The target is bL21, a protein of the large ribosomal subunit, from Fokinia. The site considered here combines a largely hydrophobic surface formed by β-strands with an adjoining, more polar loop.

The target sequence, which may represent a single domain, is: MFAVISEGAKQYLVSLGSVIKIERVNQNVGEKFECSNVIICSDGNESSMRKGKVVCEVTEHAKDDKILIFKKRRRHTYRRLRGHRQCVSFVKVVDIVLH

The starting design is a minibinder of 81 residues: GEELEAEIAALERERAEIRKLLRNTRRSVRRYKRKVRRAKRRGASREEIEELEEMLEMNKIMERVTKQALREVEEALAELQ

This is the structural model for those sequences.
């Protein structure tokens, strides 16, 4: 069972048991939820490529690594380093259902 | 060691599964290309043709993403070996 999902302008091939890092979700650790951006699903066979749904379970909420940003100001150029941590969730694919 | 060998074996299994998926996805892309062509020839409704074209596009996305996943697994195997 495979699916392609869209997260953060990227597309991912996932299967049962895949763990992916996505933007922080509201569900608590251990809660299951349906992924909102499923593009296509497959059981791996030629005729099985169709729409479907992906069920995920939250395994962890965390903050991502710092982001270094170069910034240009309006009337003059400057460079600065800025740390920024993104709120993320790690989720495990627990079910893929073909429609 | 044993842990490294298990990791390589798991990646090799994943590579085989992704290769099979890629072959089948390419067949599905060809199937939908034919479906679109046939629907246009028989004068199917605009709605039917648009639905088939959407399915074709989704299958092309699956192909592209599956090719990328295959490259990533092959790179991981090369790094471990």
């Amino acid at each position: 069972m495979f699916a392609v999902i869209s997260e953060g302008a990227k597309q991912y091939l996932v299967s049962l048991g895949s763990v992916i890092k996505i933007e922080r979700v509201n569900q608590n650790v251990g809660e299951k939820f349906e992924c909102s951006n499923v593009i296509i699903c497959s059981d791996g066979n030629e005729s099985s490529m169709r729409k479907g749904k992906v069920v995920c379970e939250v395994t962890e909420h965390a903050k991502d690594d710092k982001i270094l940003i170069f910034k240009k100001r309006r009337r003059h150029t400057y460079r600065r380093l800025r740390g920024h941590r993104q709120c993320v969730s790690f989720v495990k694919v627990v079910d893929i259902v073909l429609h | 060691g044993e842990e490294l060998e298990a990791e390589i074996a798991a990646l090799e299994r994943e590579r085989a599964e992704i290769r099979k998926l890629l072959r089948n996805t390419r067949r599905s892309v060809r199937r939908y290309k034919r479906k679109v062509r046939r629907a246009k020839r028989r004068g199917a409704s605009r709605e039917e043709i648009e639905e088939l074209e959407e399915m074709l596009e989704m299958n092309k996305i699956m192909e592209r993403v599956t090719k990328q996943a295959l490259r990533e697994v092959e790179e991981a195997l090369a790094e471990l070996q």

All structures and outcomes described here are computational predictions, and none has been tested experimentally. The binder presents two helices, the first lying against target Phe2, Leu13 and the loop from Gly44 to Met49, and the second crossing target Val4, Gln11 to Leu13, Ile39 and Ile40. Each trial makes substitutions in the reference, meaning the best binder so far, which is initially the starting design.

The first trial changes Leu4 to Ala and Ser28 to Gly, both in the first helix. Leu4 has no lasting contact with the target, while Ser28 rests against target Met49. Relative to the reference, the pair seems to leave predicted complex formation about the same, and it is not kept. Gly28 gives up the contact, but binder Arg31 gains a hydrogen bond to target Ser47 and binder Met58 reaches target Arg50, which may offset the loss.

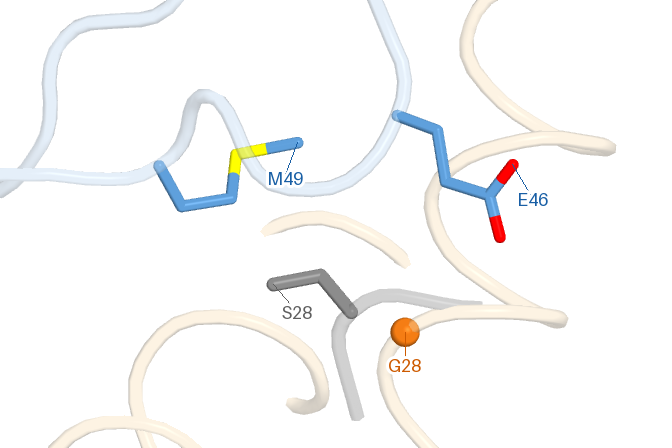
Ser28 to Gly near target Glu46 and Met49, with the old side chain in gray, the new in orange and target residues in blue. These views use one predicted model apiece and draw its polar contacts as dashes; only those that persist from model to model count as bonds in the text.

The second trial changes Asn59 to Asp and Met62 to Val in the second helix, where Asn59 touches target Met49 and Met62 covers target Val4 and Ile40. If the binder takes on both, its predicted engagement is severely impaired. No reliable arrangement of the complex emerges. Valine may be too short for the hydrophobic surface, or a charge may be unwelcome beside Met49.

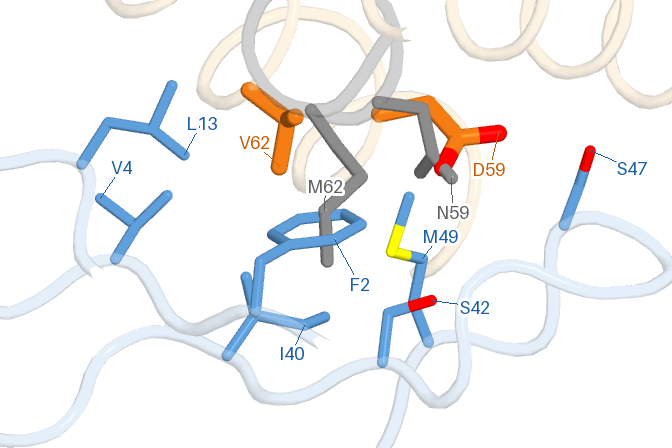
Asn59 to Asp and Met62 to Val, with target Val4, Ile40 and Met49.

The third trial changes only Ile61, a second-helix residue lying against target Ile39, to Thr. The direction of predicted binding is upward, and the variant becomes the reference. Threonine keeps the same contact, so the contacts do not explain the gain. A smaller, β-branched side chain with a hydroxyl may suit a partly exposed position.

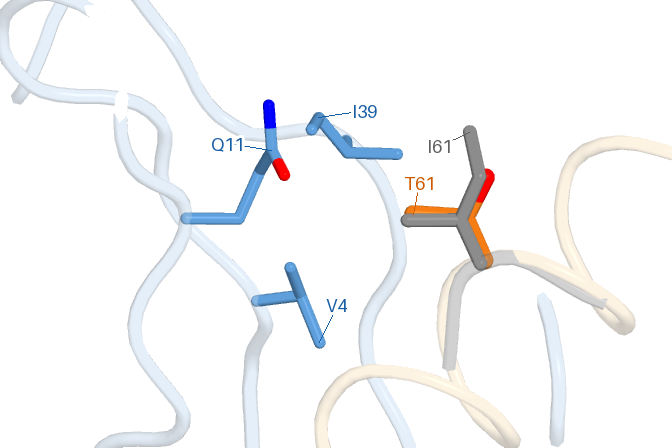
Ile61 to Thr, with target Val4, Gln11 and Ile39.

The fourth trial changes Met58 to Phe and Ala69 to Arg. In the second helix, Met58 meets target Ile40 and Lys51, and Ala69 meets target Leu13. Evaluation suggests much poorer predicted binding, and the reference stands. The binder cannot be placed with any certainty. Both substitutions add bulk at the interface, and this trial cannot separate their effects.

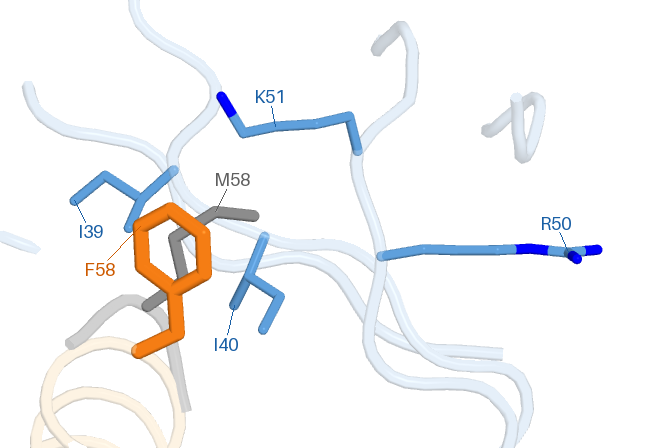
Met58 to Phe, with target Ile39, Ile40, Arg50 and Lys51.

The fifth trial combines Glu17 to Arg, Val65 to Ala and Ala69 to Arg. Glu17 grazes target Phe2, Val65 touches target Val4, Gln11, Tyr12 and Leu13, and Ala69 adjoins that same leucine. The combination merits attention because it improves predicted binding, and all three are carried forward. Arg17 now lies against Phe2 and Arg69 against Leu13, while Ala65 retains only Val4 and Gln11. The aliphatic stems of the arginines may cover hydrophobic surface, although no single substitution can be credited. Arg69 is tolerated here, which turns suspicion for the previous result toward Phe58.

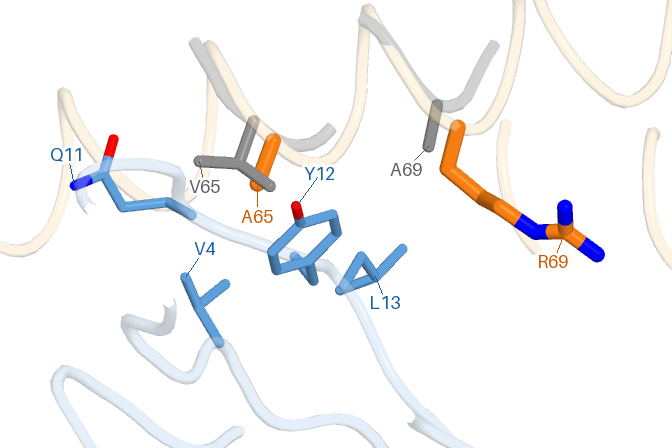
Val65 to Ala and Ala69 to Arg, with target Val4, Gln11, Tyr12 and Leu13.

The sixth trial pairs Val29 to Ile with Met58 to Phe. Val29 makes no persistent target contact, whereas Met58 still meets target Ile40 and Lys51. What the pair produces is far weaker predicted binding. The placement of the binder is again uncertain. Since the change at 29 is conservative and outside the interface, the likelier cause is the exchange of a flexible methionine for a rigid ring.

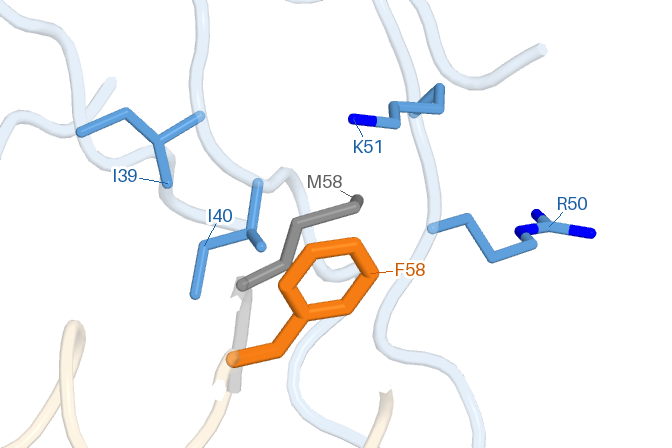
Met58 to Phe beside target Ile40 and Lys51.

The seventh trial changes Asn24 to Ile, Ser28 to Asp and Ala65 to Gly. Asn24 hydrogen-bonds to the backbone of target Gly44 and touches Asn45 and Glu46 of that loop. Ser28 brushes target Glu46 and Met49, and Ala65 sits on target Val4 and Gln11. Relative to the reference, the set seems to strongly disfavor complex formation in the prediction. No dependable complex is obtained, and each change offers a possible cause: isoleucine has no side-chain hydrogen-bond donor, aspartate brings a like charge near Glu46, and glycine destabilizes helices.

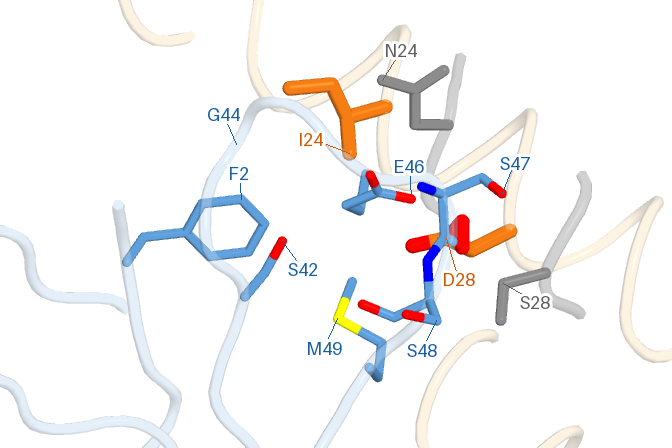
Asn24 to Ile and Ser28 to Asp, with target Gly44, Glu46 and Met49.

The eighth trial changes Glu51, which stays clear of the target, to Asp, and Met58, the neighbor of target Ile40 and Lys51, to Phe. With these substitutions, predicted engagement is greatly impaired. The binder docks differently, with Asp51 against target Lys63 and Arg85, and Phe58 against target Arg24 and His61. The move suggests that the original arrangement has become less favorable.

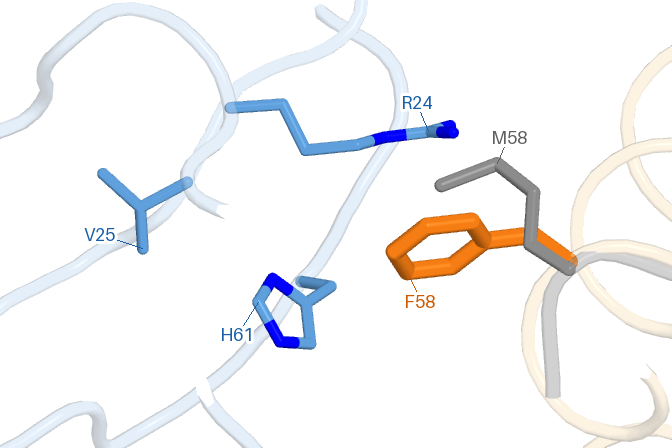
Met58 to Phe, with the old binder laid onto the new pose, near target Arg24, Val25 and His61.

The ninth trial combines Glu2 to Pro, Met58 to Phe and Met62 to Phe. Glu2 makes no target contact, Met58 touches target Ile40 and Lys51, and Met62 spans target Val4, Ile40 and Met49. Predicted binding moves downward, and the variant is dropped. Phe58 adds target Ile39, Phe62 adds target Phe2, Leu13 and Ser42, and binder Thr25 reaches target Met49, but the salt bridge from binder Glu54 to target Lys51 disappears. Phe58 can therefore occupy the site, though broader contact need not mean a better fit.

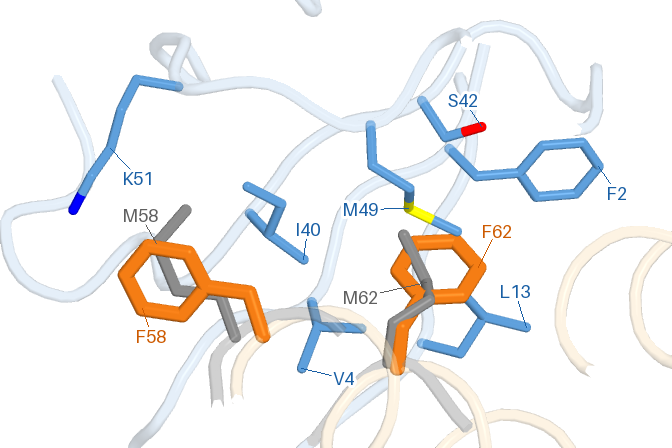
Met58 to Phe and Met62 to Phe, with target Phe2, Val4, Leu13, Ile40, Met49 and Lys51.

The tenth trial changes Leu21 to Tyr, Ser28 to Gly and Glu54 to Asp. Leu21 nestles against target Phe2, Leu13 and Gly44, Ser28 skims target Glu46 and Met49, and Glu54 pairs with target Lys51. The calculation suggests far poorer binding. Tyr21 gains a hydrogen bond to target Ser42 but leaves Leu13, Gly28 only skims Glu46, and the shorter Asp54 loses the salt bridge. Other contacts shift too, with binder Met58 leaving target Lys51 and binder Thr61 leaving target Ile39. Because Gly28 was tolerated earlier, the other two substitutions are the likelier causes.

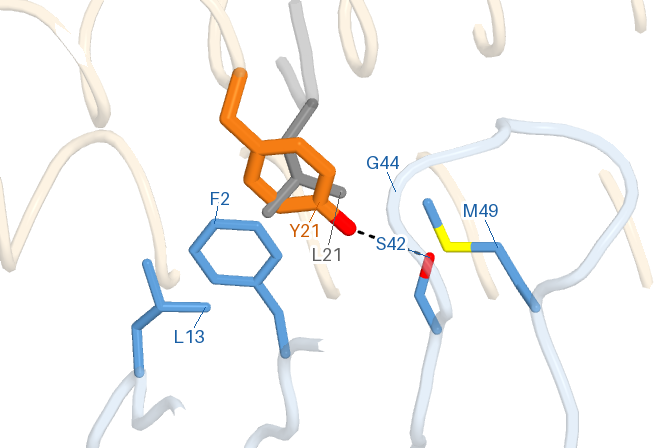
Leu21 to Tyr, with target Phe2, Leu13, Ser42 and Gly44.

The eleventh trial changes Thr66 to Gly and Lys67 to Glu in the second helix. Thr66 leans on target Leu13, and Lys67 has no regular partner on the target. The pair is of interest because it impairs predicted binding. Gly66 hardly reaches Leu13, and Glu67 remains unengaged. New contacts from binder Thr25 to target Met49 and a salt bridge from binder Arg27 to target Glu46 apparently fail to compensate.

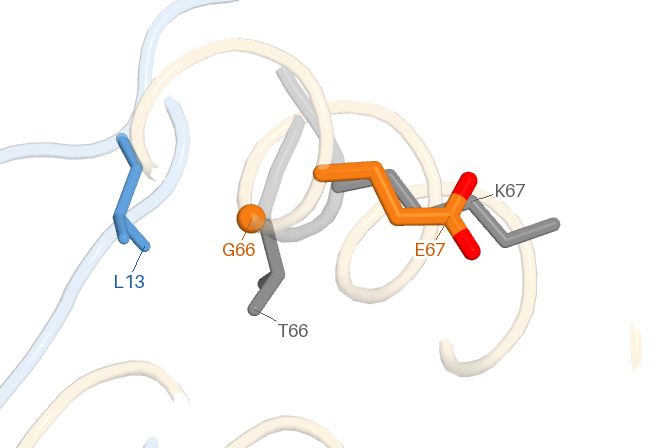
Thr66 to Gly and Lys67 to Glu, with target Leu13.

The twelfth trial changes Tyr32, which does not engage the target, to Phe, and again changes Thr66, adjacent to target Leu13, to Gly. The result is weaker predicted binding. Phe32 stays unengaged, Gly66 largely releases Leu13, and binder Glu54 and Met58 both lose target Lys51. Two declines sharing Gly66 suggest that a side chain is needed here, to cover Leu13 or to steady the helix.

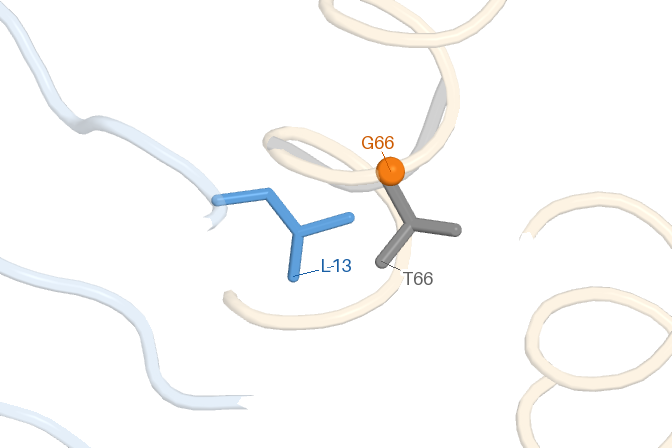
Thr66 to Gly beside target Leu13.

The thirteenth trial changes Arg27 to Met and Arg31 to Pro in the first helix. Arg27 lies along target Glu46, and Arg31 forms a salt bridge with it. Relative to the reference, the pair is predicted to disfavor complex formation heavily. Met27 still touches Glu46, but Pro31 does not, and binder Leu21 loses target Gly44. The removal of both positive charges probably contributes, as may distortion of the helix by proline.

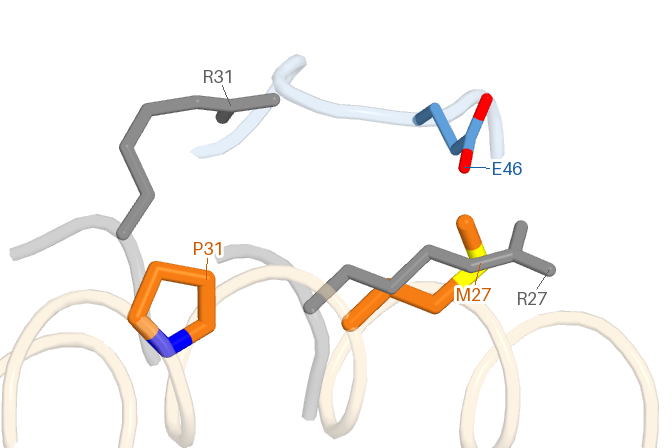
Arg27 to Met and Arg31 to Pro, with target Glu46.

The fourteenth trial combines Leu21 to Asp, Ser28 to Asn and Met58 to Phe. Leu21 contacts target Phe2, Leu13 and Gly44, Ser28 lightly touches the target loop, and Met58 meets target Ile40 and Lys51. If the binder takes on all three, its engagement will likely be much impaired. No credible docking results. Burying a carboxylate against hydrophobic residues should be costly, but Phe58 confounds that reading.

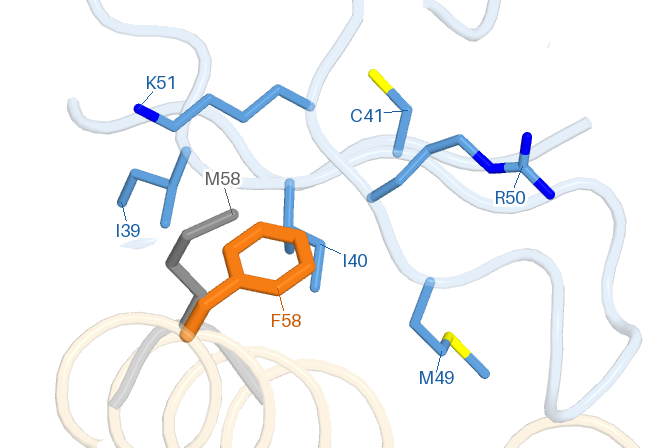
Met58 to Phe, with the variant laid onto the earlier design's pose, near target Ile40, Met49 and Lys51.

The fifteenth trial changes Leu21 to Val, Glu54 to Gln and Ala65 to Leu. These residues respectively adjoin target Phe2, Leu13 and Gly44, pair with target Lys51, and sit on target Val4 and Gln11. The direction of predicted binding is steeply downward. The binder's position is unresolved, so the causes are conjectural: valine may fall short, glutamine lacks the charge, and leucine may crowd the strands.

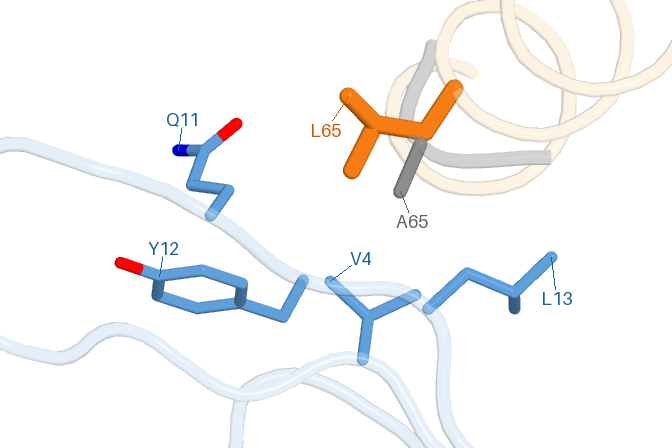
Ala65 to Leu, with target Val4, Gln11, Tyr12 and Leu13.

The sixteenth trial changes Ser28 to Gly and Glu63 to His. Ser28 is in marginal contact with target Glu46 and Met49, and Glu63 has no stable target contact. The calculation suggests better binding, and both are kept. Gly28 just grazes Glu46 and His63 stays unengaged, but binder Arg27 gains a salt bridge to target Glu46 and binder Met55 settles against target Ser47 and Met49. Meanwhile binder Arg17 loses target Phe2, binder Asn24 loses target Glu46, and the bridge to target Lys51 opens. Glycine may let the loop settle differently, but it brought no gain in its earlier combinations, so His63 or the intervening substitutions may matter.

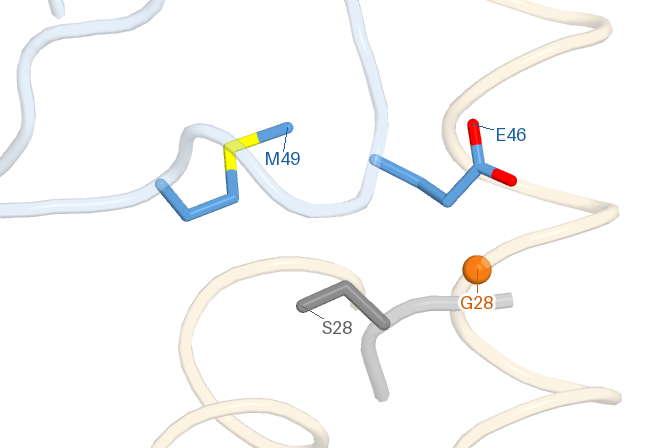
Ser28 to Gly, with target Glu46 and Met49.

This variant is the best overall, with a confidently modelled interface and far better predicted binding than the start. It carries Glu17 to Arg, Ser28 to Gly, Ile61 to Thr, Glu63 to His, Val65 to Ala and Ala69 to Arg.

Its sequence is: GEELEAEIAALERERARIRKLLRNTRRGVRRYKRKVRRAKRRGASREEIEELEEMLEMNKTMHRATKQRLREVEEALAELQ

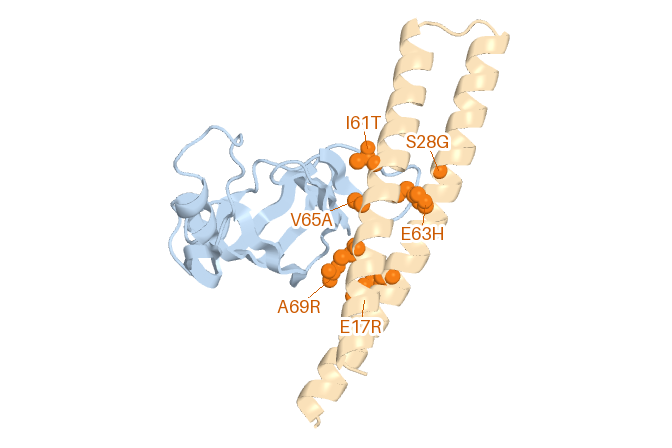
The whole final complex, with the target in pale blue, the binder in pale orange and side chains that differ from the start as orange spheres.

On the target's hydrophobic surface, the predictions favor aliphatic side chains of matched size. Binder Leu21 covers target Phe2 and Leu13, while the flexible Met55, Met58 and Met62 together cover target Val4, Ile40 and Met49. Beside them, small residues are favored at binder positions 61 and 65, with Thr66 and Arg69 lying against target Leu13. On the loop, the predictions favor polar partners: binder Asn24 and Asn59 hydrogen-bond to the backbone of target Gly44 and Glu46, and binder Arg27 and Arg31 form salt bridges with that glutamate. Position 28, facing the loop, appears to suit a very small residue.

The predictions argue most consistently against phenylalanine at binder position 58, replacement of Leu21 and glycine at 66. They also caution against shortening Met62, enlarging Ala65 to leucine, placing acidic residues at 28 or 59, and removing the arginines that face target Glu46. Each of these changes was tested only alongside others, so its individual cost remains an inference.